# Reading a nanobody interface with a DUF3873 protein, one mutant at a time

The target is a DUF3873 domain-containing protein from Bacteroidota: MATRMTINGVSTCTEAGTEKYEKFQTGIGRRRRTLVQYDYRHTDGELFSCVKPTLDECRAARDKWLTAKEGKEDKR

The starting binder is a nanobody, numbered sequentially along its chain: QWQLVESGGGLVQAGGSLRLSCTASGFTLSDAAVGWYRQTAGNEREWVAFILINGGARYADSVKGRFTISRDNAKNTVYLQMNSLKPEDTAVYYCAAGSGGVSESLEDADYWGQGTPVTVSS

Predicted structure:
Amino acid sequence: MATRMTINGVSTCTEAGTEKYEKFQTGIGRRRRTLVQYDYRHTDGELFSCVKPTLDECRAARDKWLTAKEGKEDKR
Amino acid sequence: QWQLVESGGGLVQAGGSLRLSCTASGFTLSDAAVGWYRQTAGNEREWVAFILINGGARYADSVKGRFTISRDNAKNTVYLQMNSLKPEDTAVYYCAAGSGGVSESLEDADYWGQGTPVTVSS
């Protein structure tokens, strides 16, 4: 099931420095689980997206991405 | 042994269409976010599109409305349908997969393909 986080193939997380997220269910029967779709728009306009079981894990993944991104920007 | 293999590239005239495939072996794509990226000579790799495990698809502004990403979990494959191709779409196209997430810069990808060249002539 698609979330409400995408319009016409573009994230609704449009403001720099902001996040949006939405829970969704996946799987069937006893395999059903809740996951979080997470978008973060960094201050340079770049989008990070992930799907994790919890919001805390999504934010941790974002922070790891930001650390790696800062290293790449220093290089060029 | 695990691999991602791109296919479907080639030479096409402007206005034409190509469908790229990204097939995994040795691991399951249905549990991964998958992205397409492209690179021209002398430039950094540019994000094109990605698809999340829930089917949520996102596109770069330069390709939205022309490209469509989809997945076929039964074939362990992700597709990029490229329509209305322009000479500026000429690049080597790569697919990448990651369980950590996807981004426009793809810092977290676990697996990369070797690339499939696409040339769009005017």

The site centres on the target's strands, especially Glu46 to Lys52. The binder's CDR3 pairs backbone to backbone with target Leu47 and Ser49 and reaches the helical residues Trp65 and Lys72. Its CDR2 lies across target Phe24, Gln37, Asp39 and Val51 and meets a loop around Gly9.

All structures and binding outcomes here are predicted, not measured. Each mutant is built on the best design so far, called the template, and compared with it.

## Mutant 1: p.Phe50Asn/p.Arg58Gly

This variant, set against the template, is a weaker predicted binder. In the template, binder Phe50 rests on target Ser49, while binder Arg58 forms a salt bridge with Asp39, hydrogen-bonds to Thr6 and touches Ser11. The mutant has no reliable pose. Losing either the aromatic surface or the positive charge could be responsible.

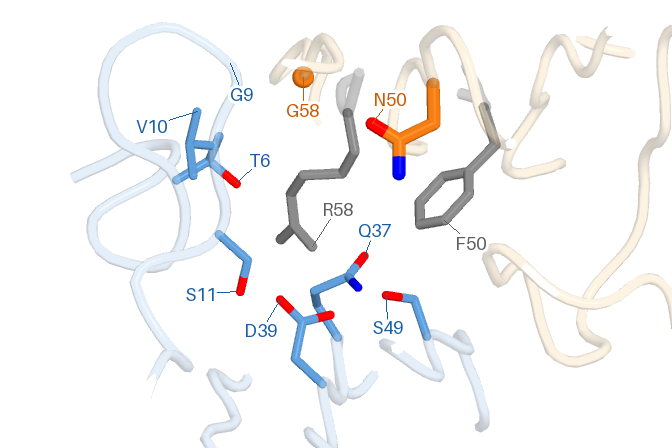
The p.Phe50Asn/p.Arg58Gly replacements, with old side chains gray, new ones orange, and target residues including Thr6, Asp39 and Ser49 blue. These views use one predicted model apiece and draw its polar contacts as dashes; the text goes by what most predictions agree on, which may be fewer bonds.

## Mutant 2: p.Ser103Asn

In this model, p.Ser103Asn appears to leave the binder worse at binding the target. Binder Ser103 sits against target Trp65 and hydrogen-bonds to it. Asparagine can also form hydrogen bonds, but its larger amide may not fit the same geometry. Its own placement is uncertain.

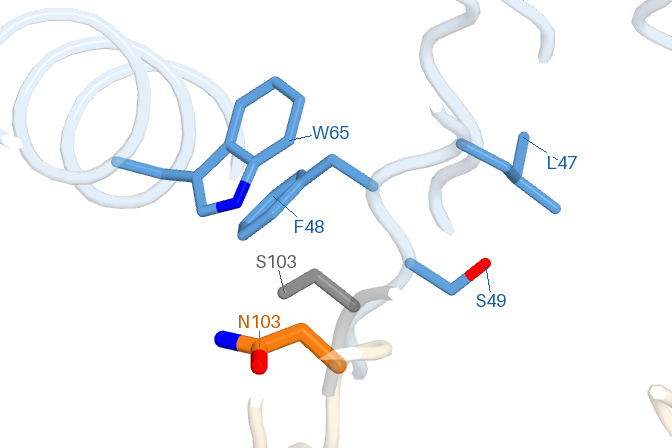
The p.Ser103Asn replacement beside target Phe48 and Trp65.

## Mutant 3: p.Val102Gly

The p.Val102Gly form is predicted to grip the target less tightly. Binder Val102 makes a backbone hydrogen bond with target Ser49, which glycine could in principle keep. No dependable pose emerges, but valine favors an extended backbone, so flexible glycine may loosen this stretch of CDR3.

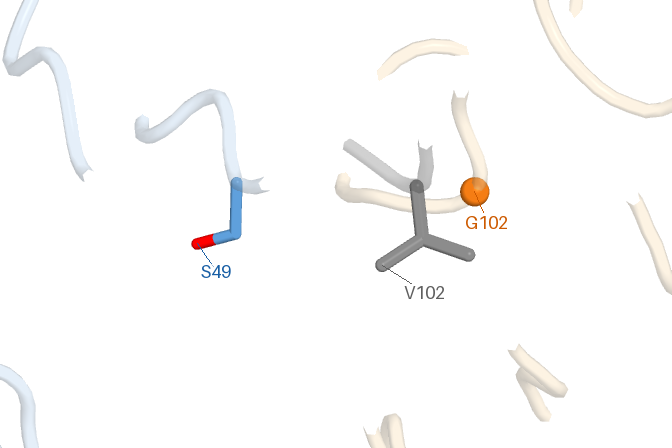
The p.Val102Gly variant laid onto the template's pose, next to target Ser49.

## Mutant 4: p.Ala32Tyr/p.Val102Ile

For this variant, the modelled interface binds far better, and it becomes the template. Binder Ile102 keeps the backbone bond to target Ser49, and CDR1 position 32 has no steady target contact before or after. The contacts therefore do not explain the gain, and neither replacement can take sole credit.

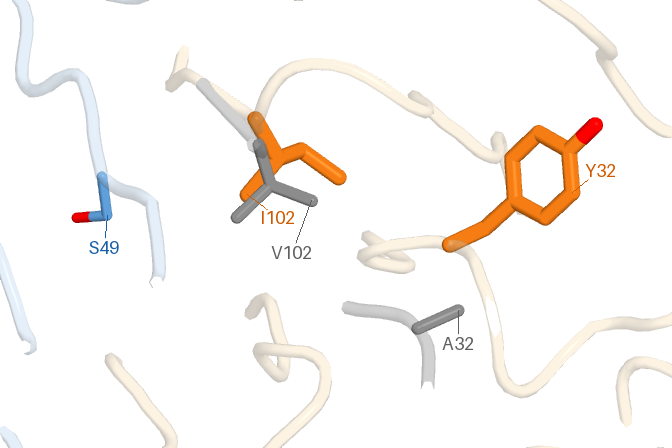
The p.Ala32Tyr/p.Val102Ile replacements, with target Ser49.

## Mutant 5: p.Asn54Met/p.Glu104Gln/p.Ser105Asp

Set against the template, this mutant is expected to be a much weaker binder. Beforehand, binder Asn54 touches target Phe24, binder Glu104 forms a salt bridge with Arg41, and binder Ser105 hydrogen-bonds to Glu46. The mutant cannot be placed with confidence. Charge is a plausible cause, since glutamine cannot keep the salt bridge and aspartate would bring one acid close to another.

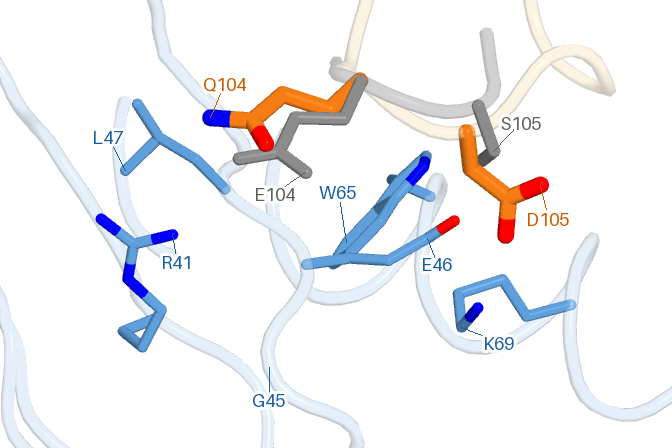
The p.Glu104Gln/p.Ser105Asp replacements laid onto the template's pose, near target Arg41, Glu46 and Leu47.

## Mutant 6: p.Asn54Ile

In the model, p.Asn54Ile appears to improve binding, and it is carried forward. This CDR2 position lies against target Phe24 both before and after. A hydrocarbon side chain probably suits the aromatic ring better than a polar amide does. The gain comes even though neighbouring binder Ile53 loses contact with target Val51.

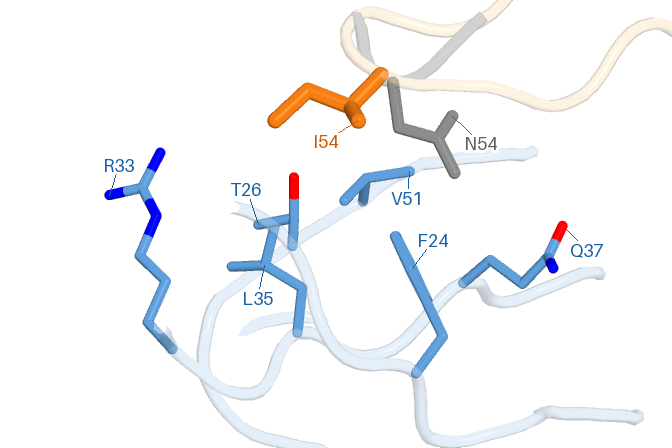
The p.Asn54Ile replacement among target Phe24, Thr26, Leu35 and Val51.

## Mutant 7: p.Ile102Trp/p.Ser103His

This form has a far looser predicted grip. In the template, binder Ile102 pairs with the backbone of target Ser49, and binder Ser103 nestles against Phe48 and Trp65. Two bulky rings may crowd this closely fitted segment, although there is no trustworthy pose to confirm it.

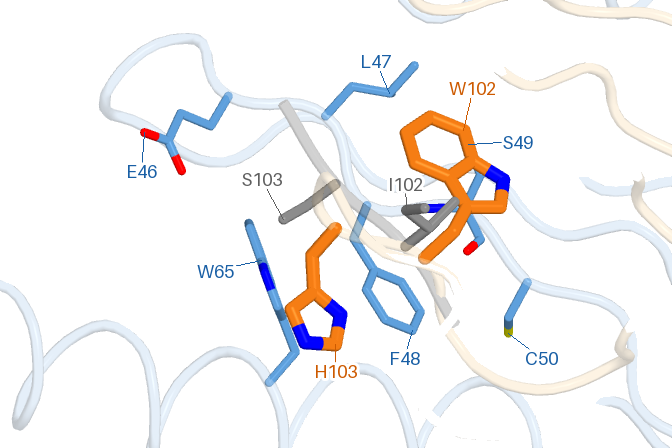
The p.Ile102Trp/p.Ser103His replacements near target Phe48, Ser49 and Trp65.

## Mutant 8: p.Ser99Asp/p.Ser103Gly/p.Ser105Arg

With these replacements, the computed interface binds far worse. Binder Ser99 only grazes target Lys52, whereas binder Ser103 and Ser105 hydrogen-bond to Trp65 and Glu46. Losing those two hydroxyls may outweigh any attraction from the new charges, but the mutant's contacts are unresolved.

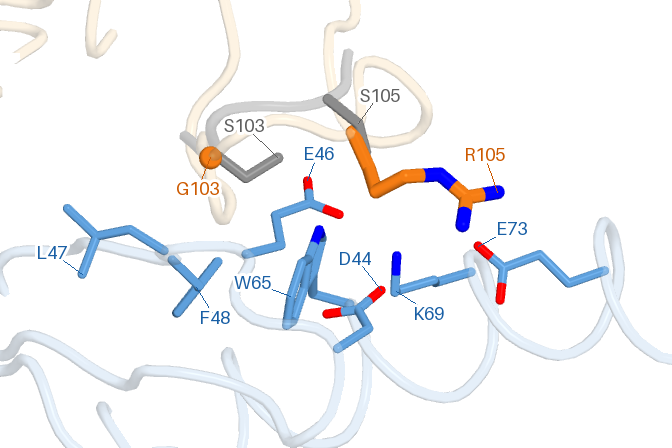
The p.Ser103Gly/p.Ser105Arg replacements overlaid on the template's pose, with target Glu46, Phe48 and Trp65.

## Mutant 9: p.Ser103Asp

The p.Ser103Asp variant is predicted to be a far weaker binder than the template. It finds no convincing pose, and here binder position 103 alone is responsible. Pressing a carboxylate against target Phe48 and Trp65 would probably strip away its water with little compensation, a higher price than serine's neutral hydroxyl pays.

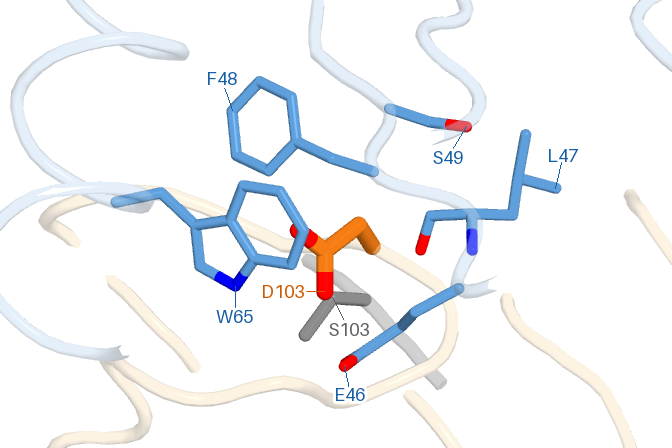
The p.Ser103Asp variant laid onto the template's pose, beside target Phe48 and Trp65.

## Mutant 10: p.Ala33Phe/p.Tyr59Gln/p.Asp108Gly

In this model, the trio appears to leave the binder better at binding, and all three enter the template. In CDR1, Phe33 reaches target Cys50 and Val51, where alanine made no lasting contact. Binder Gln59 keeps tyrosine's contacts with target Gly9 and adds a hydrogen bond to the backbone of Asn8.

Binder position 108 gives up its contact with target Trp65, while binder Arg58 gains packing against Asp39. The added nonpolar cover and hydrogen bond could both help, but their shares cannot be separated.

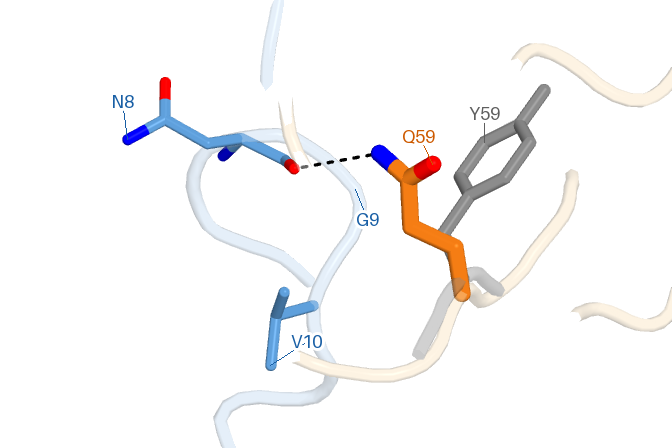
The p.Tyr59Gln replacement beside target Asn8, Gly9 and Val10.

## Mutant 11: p.Gln59Thr/p.Gly100Ile/p.Ile102Asn

This form is expected to hold the target much less tightly. Without a settled pose, the reasons are tentative. Threonine may be too short for binder Gln59's bond to target Asn8. Binder Gly100 skims target Phe48, Cys50, Lys52 and Ala61, perhaps leaving no room for isoleucine. Asparagine at 102 may be poorer at holding the backbone extended against target Ser49.

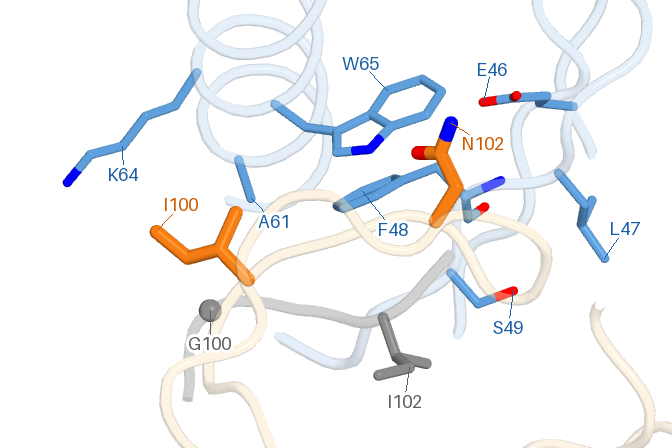
The p.Gly100Ile/p.Ile102Asn replacements laid onto the template's pose, near target Phe48, Ser49 and Ala61.

## Mutant 12: p.Ile54Asn/p.Ser99Lys

For this pair, the predicted interface binds far worse. Binder Ile54 now touches target Phe24 and Thr26, and asparagine keeps only Phe24. Binder Lys99, like serine, merely brushes target Lys52, though it brings like charges together. Binder Arg58 and Gln59 lose hydrogen bonds to Gln37 and Asn8, while binder Leu52 gains contact with Gln37. The result agrees with mutant 6, but the lysine may contribute too.

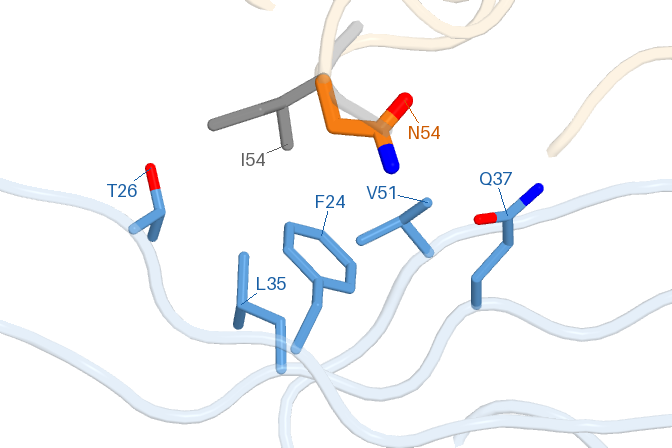
The p.Ile54Asn replacement near target Phe24, Thr26 and Gln37.

## Mutant 13: p.Ala57Thr/p.Gln59Tyr/p.Ser105Arg

Set against the template, this is a much weaker binder in the prediction. Binder position 57 stays at the fringe of target Thr6 and Gly9, and Tyr59 forfeits the bond to target Asn8. Binder Arg105 lies against target Glu46 and bonds to it through the backbone, without forming a salt bridge.

Binder Arg58 also loses packing against Asp39 and Leu47, and binder Glu107 against Lys69, although Leu52 picks up target Gln37. Several small losses may add up.

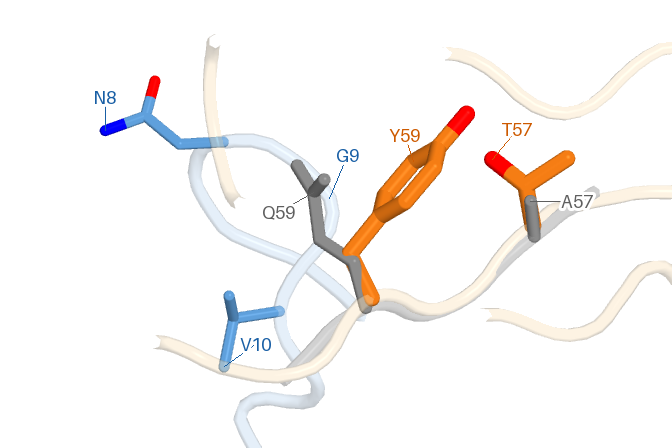
The p.Ala57Thr/p.Gln59Tyr replacements beside target Asn8, Gly9 and Val10.

## Mutant 14: p.Ser103Phe

As modelled, p.Ser103Phe leaves the binder far worse at binding. An aromatic ring might seem a match for target Phe48 and Trp65, yet it makes no steady target contact and the pose shifts. Binder Phe50 loses Leu47 and Ser49, and binder Leu52 loses Ser49, while Arg58 gains contacts with target Met5, Thr6 and Gly9. The ring is probably too large for serine's niche.

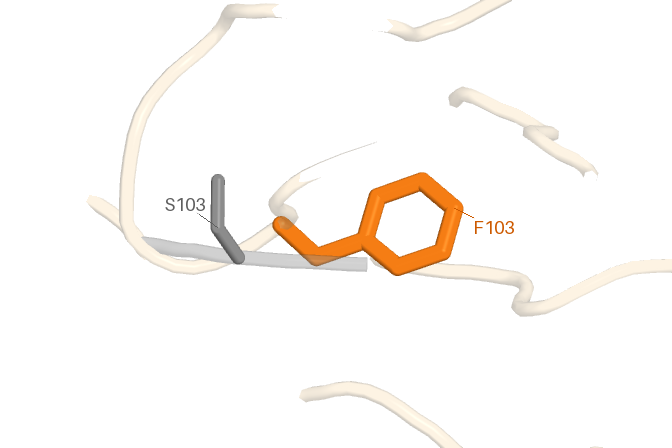
The p.Ser103Phe replacement, with the template laid onto the new pose and no target residue near enough to draw.

## Mutant 15: p.Arg58Ser/p.Ser103Val

This form's computed grip is far looser. In the template, binder Arg58 stretches across target Thr6, Ser11 and Leu47, bonding to Gln37 and pairing with Asp39. Serine lacks that reach and charge, and valine at 103 has no hydroxyl for target Trp65. Either loss could matter, and the new pose is uncertain.

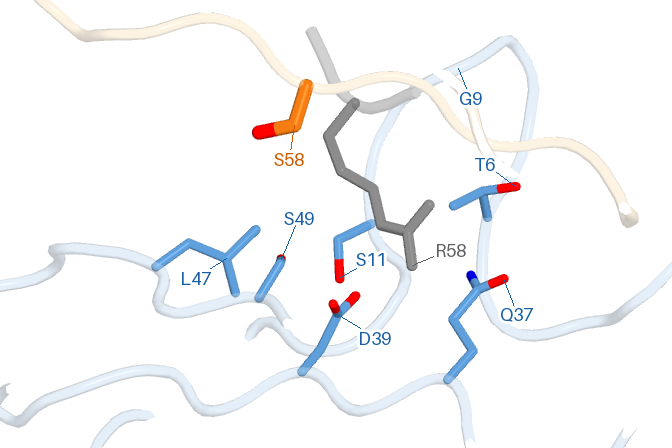
The p.Arg58Ser replacement among target Thr6, Gln37, Asp39 and Leu47.

## Mutant 16: p.Arg58His/p.Ser103Tyr

For this variant, the interface is predicted to bind far worse. Histidine is shorter than arginine and mostly neutral, so it is probably a poor partner for target Asp39. Tyrosine has a hydroxyl, but on a ring likely too bulky beside target Phe48 and Trp65. No reliable pose is available to check either idea.

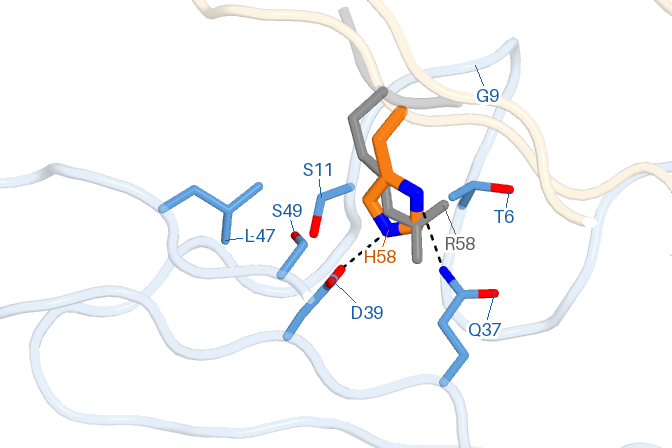
The p.Arg58His replacement near target Ser11, Gln37 and Asp39.

## What this target wants

The best design is mutant 10: QWQLVESGGGLVQAGGSLRLSCTASGFTLSDYFVGWYRQTAGNEREWVAFILIIGGARQADSVKGRFTISRDNAKNTVYLQMNSLKPEDTAVYYCAAGSGGISESLEGADYWGQGTPVTVSS

It carries p.Ala32Tyr/p.Ala33Phe/p.Asn54Ile/p.Tyr59Gln/p.Val102Ile/p.Asp108Gly. It is predicted to bind far better than the start, with moderate confidence in the modelled interface.

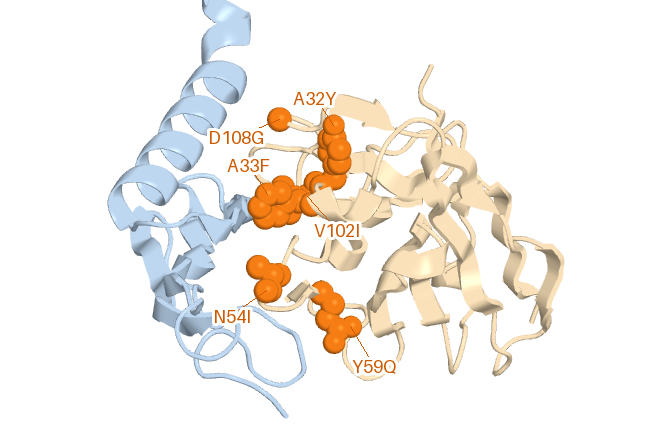
The final complex, with the target pale blue, the binder pale orange, and side chains that differ from the start as orange spheres.

In CDR3, the predictions favor backbone pairing with target Leu47 and Ser49, supported by a branched hydrophobic residue at 102 and a small, neutral serine at 103. Binder Glu104, Ser105 and Glu107 supply polar partners for target Arg41, Glu46 and Lys72.

In CDR2, they favor hydrophobic Ile54 against target Phe24. The best design also has Phe33, Phe50 and Leu52 covering the target's strand, a long, positive Arg58 reaching target Asp39, and Gln59 bonding to target Asn8, although no mutant tests these individually.

The predictions argue most clearly against a larger or charged residue at binder position 103 and against glycine at 102. Combinations that remove Arg58 or put a charge at 105 also fare poorly.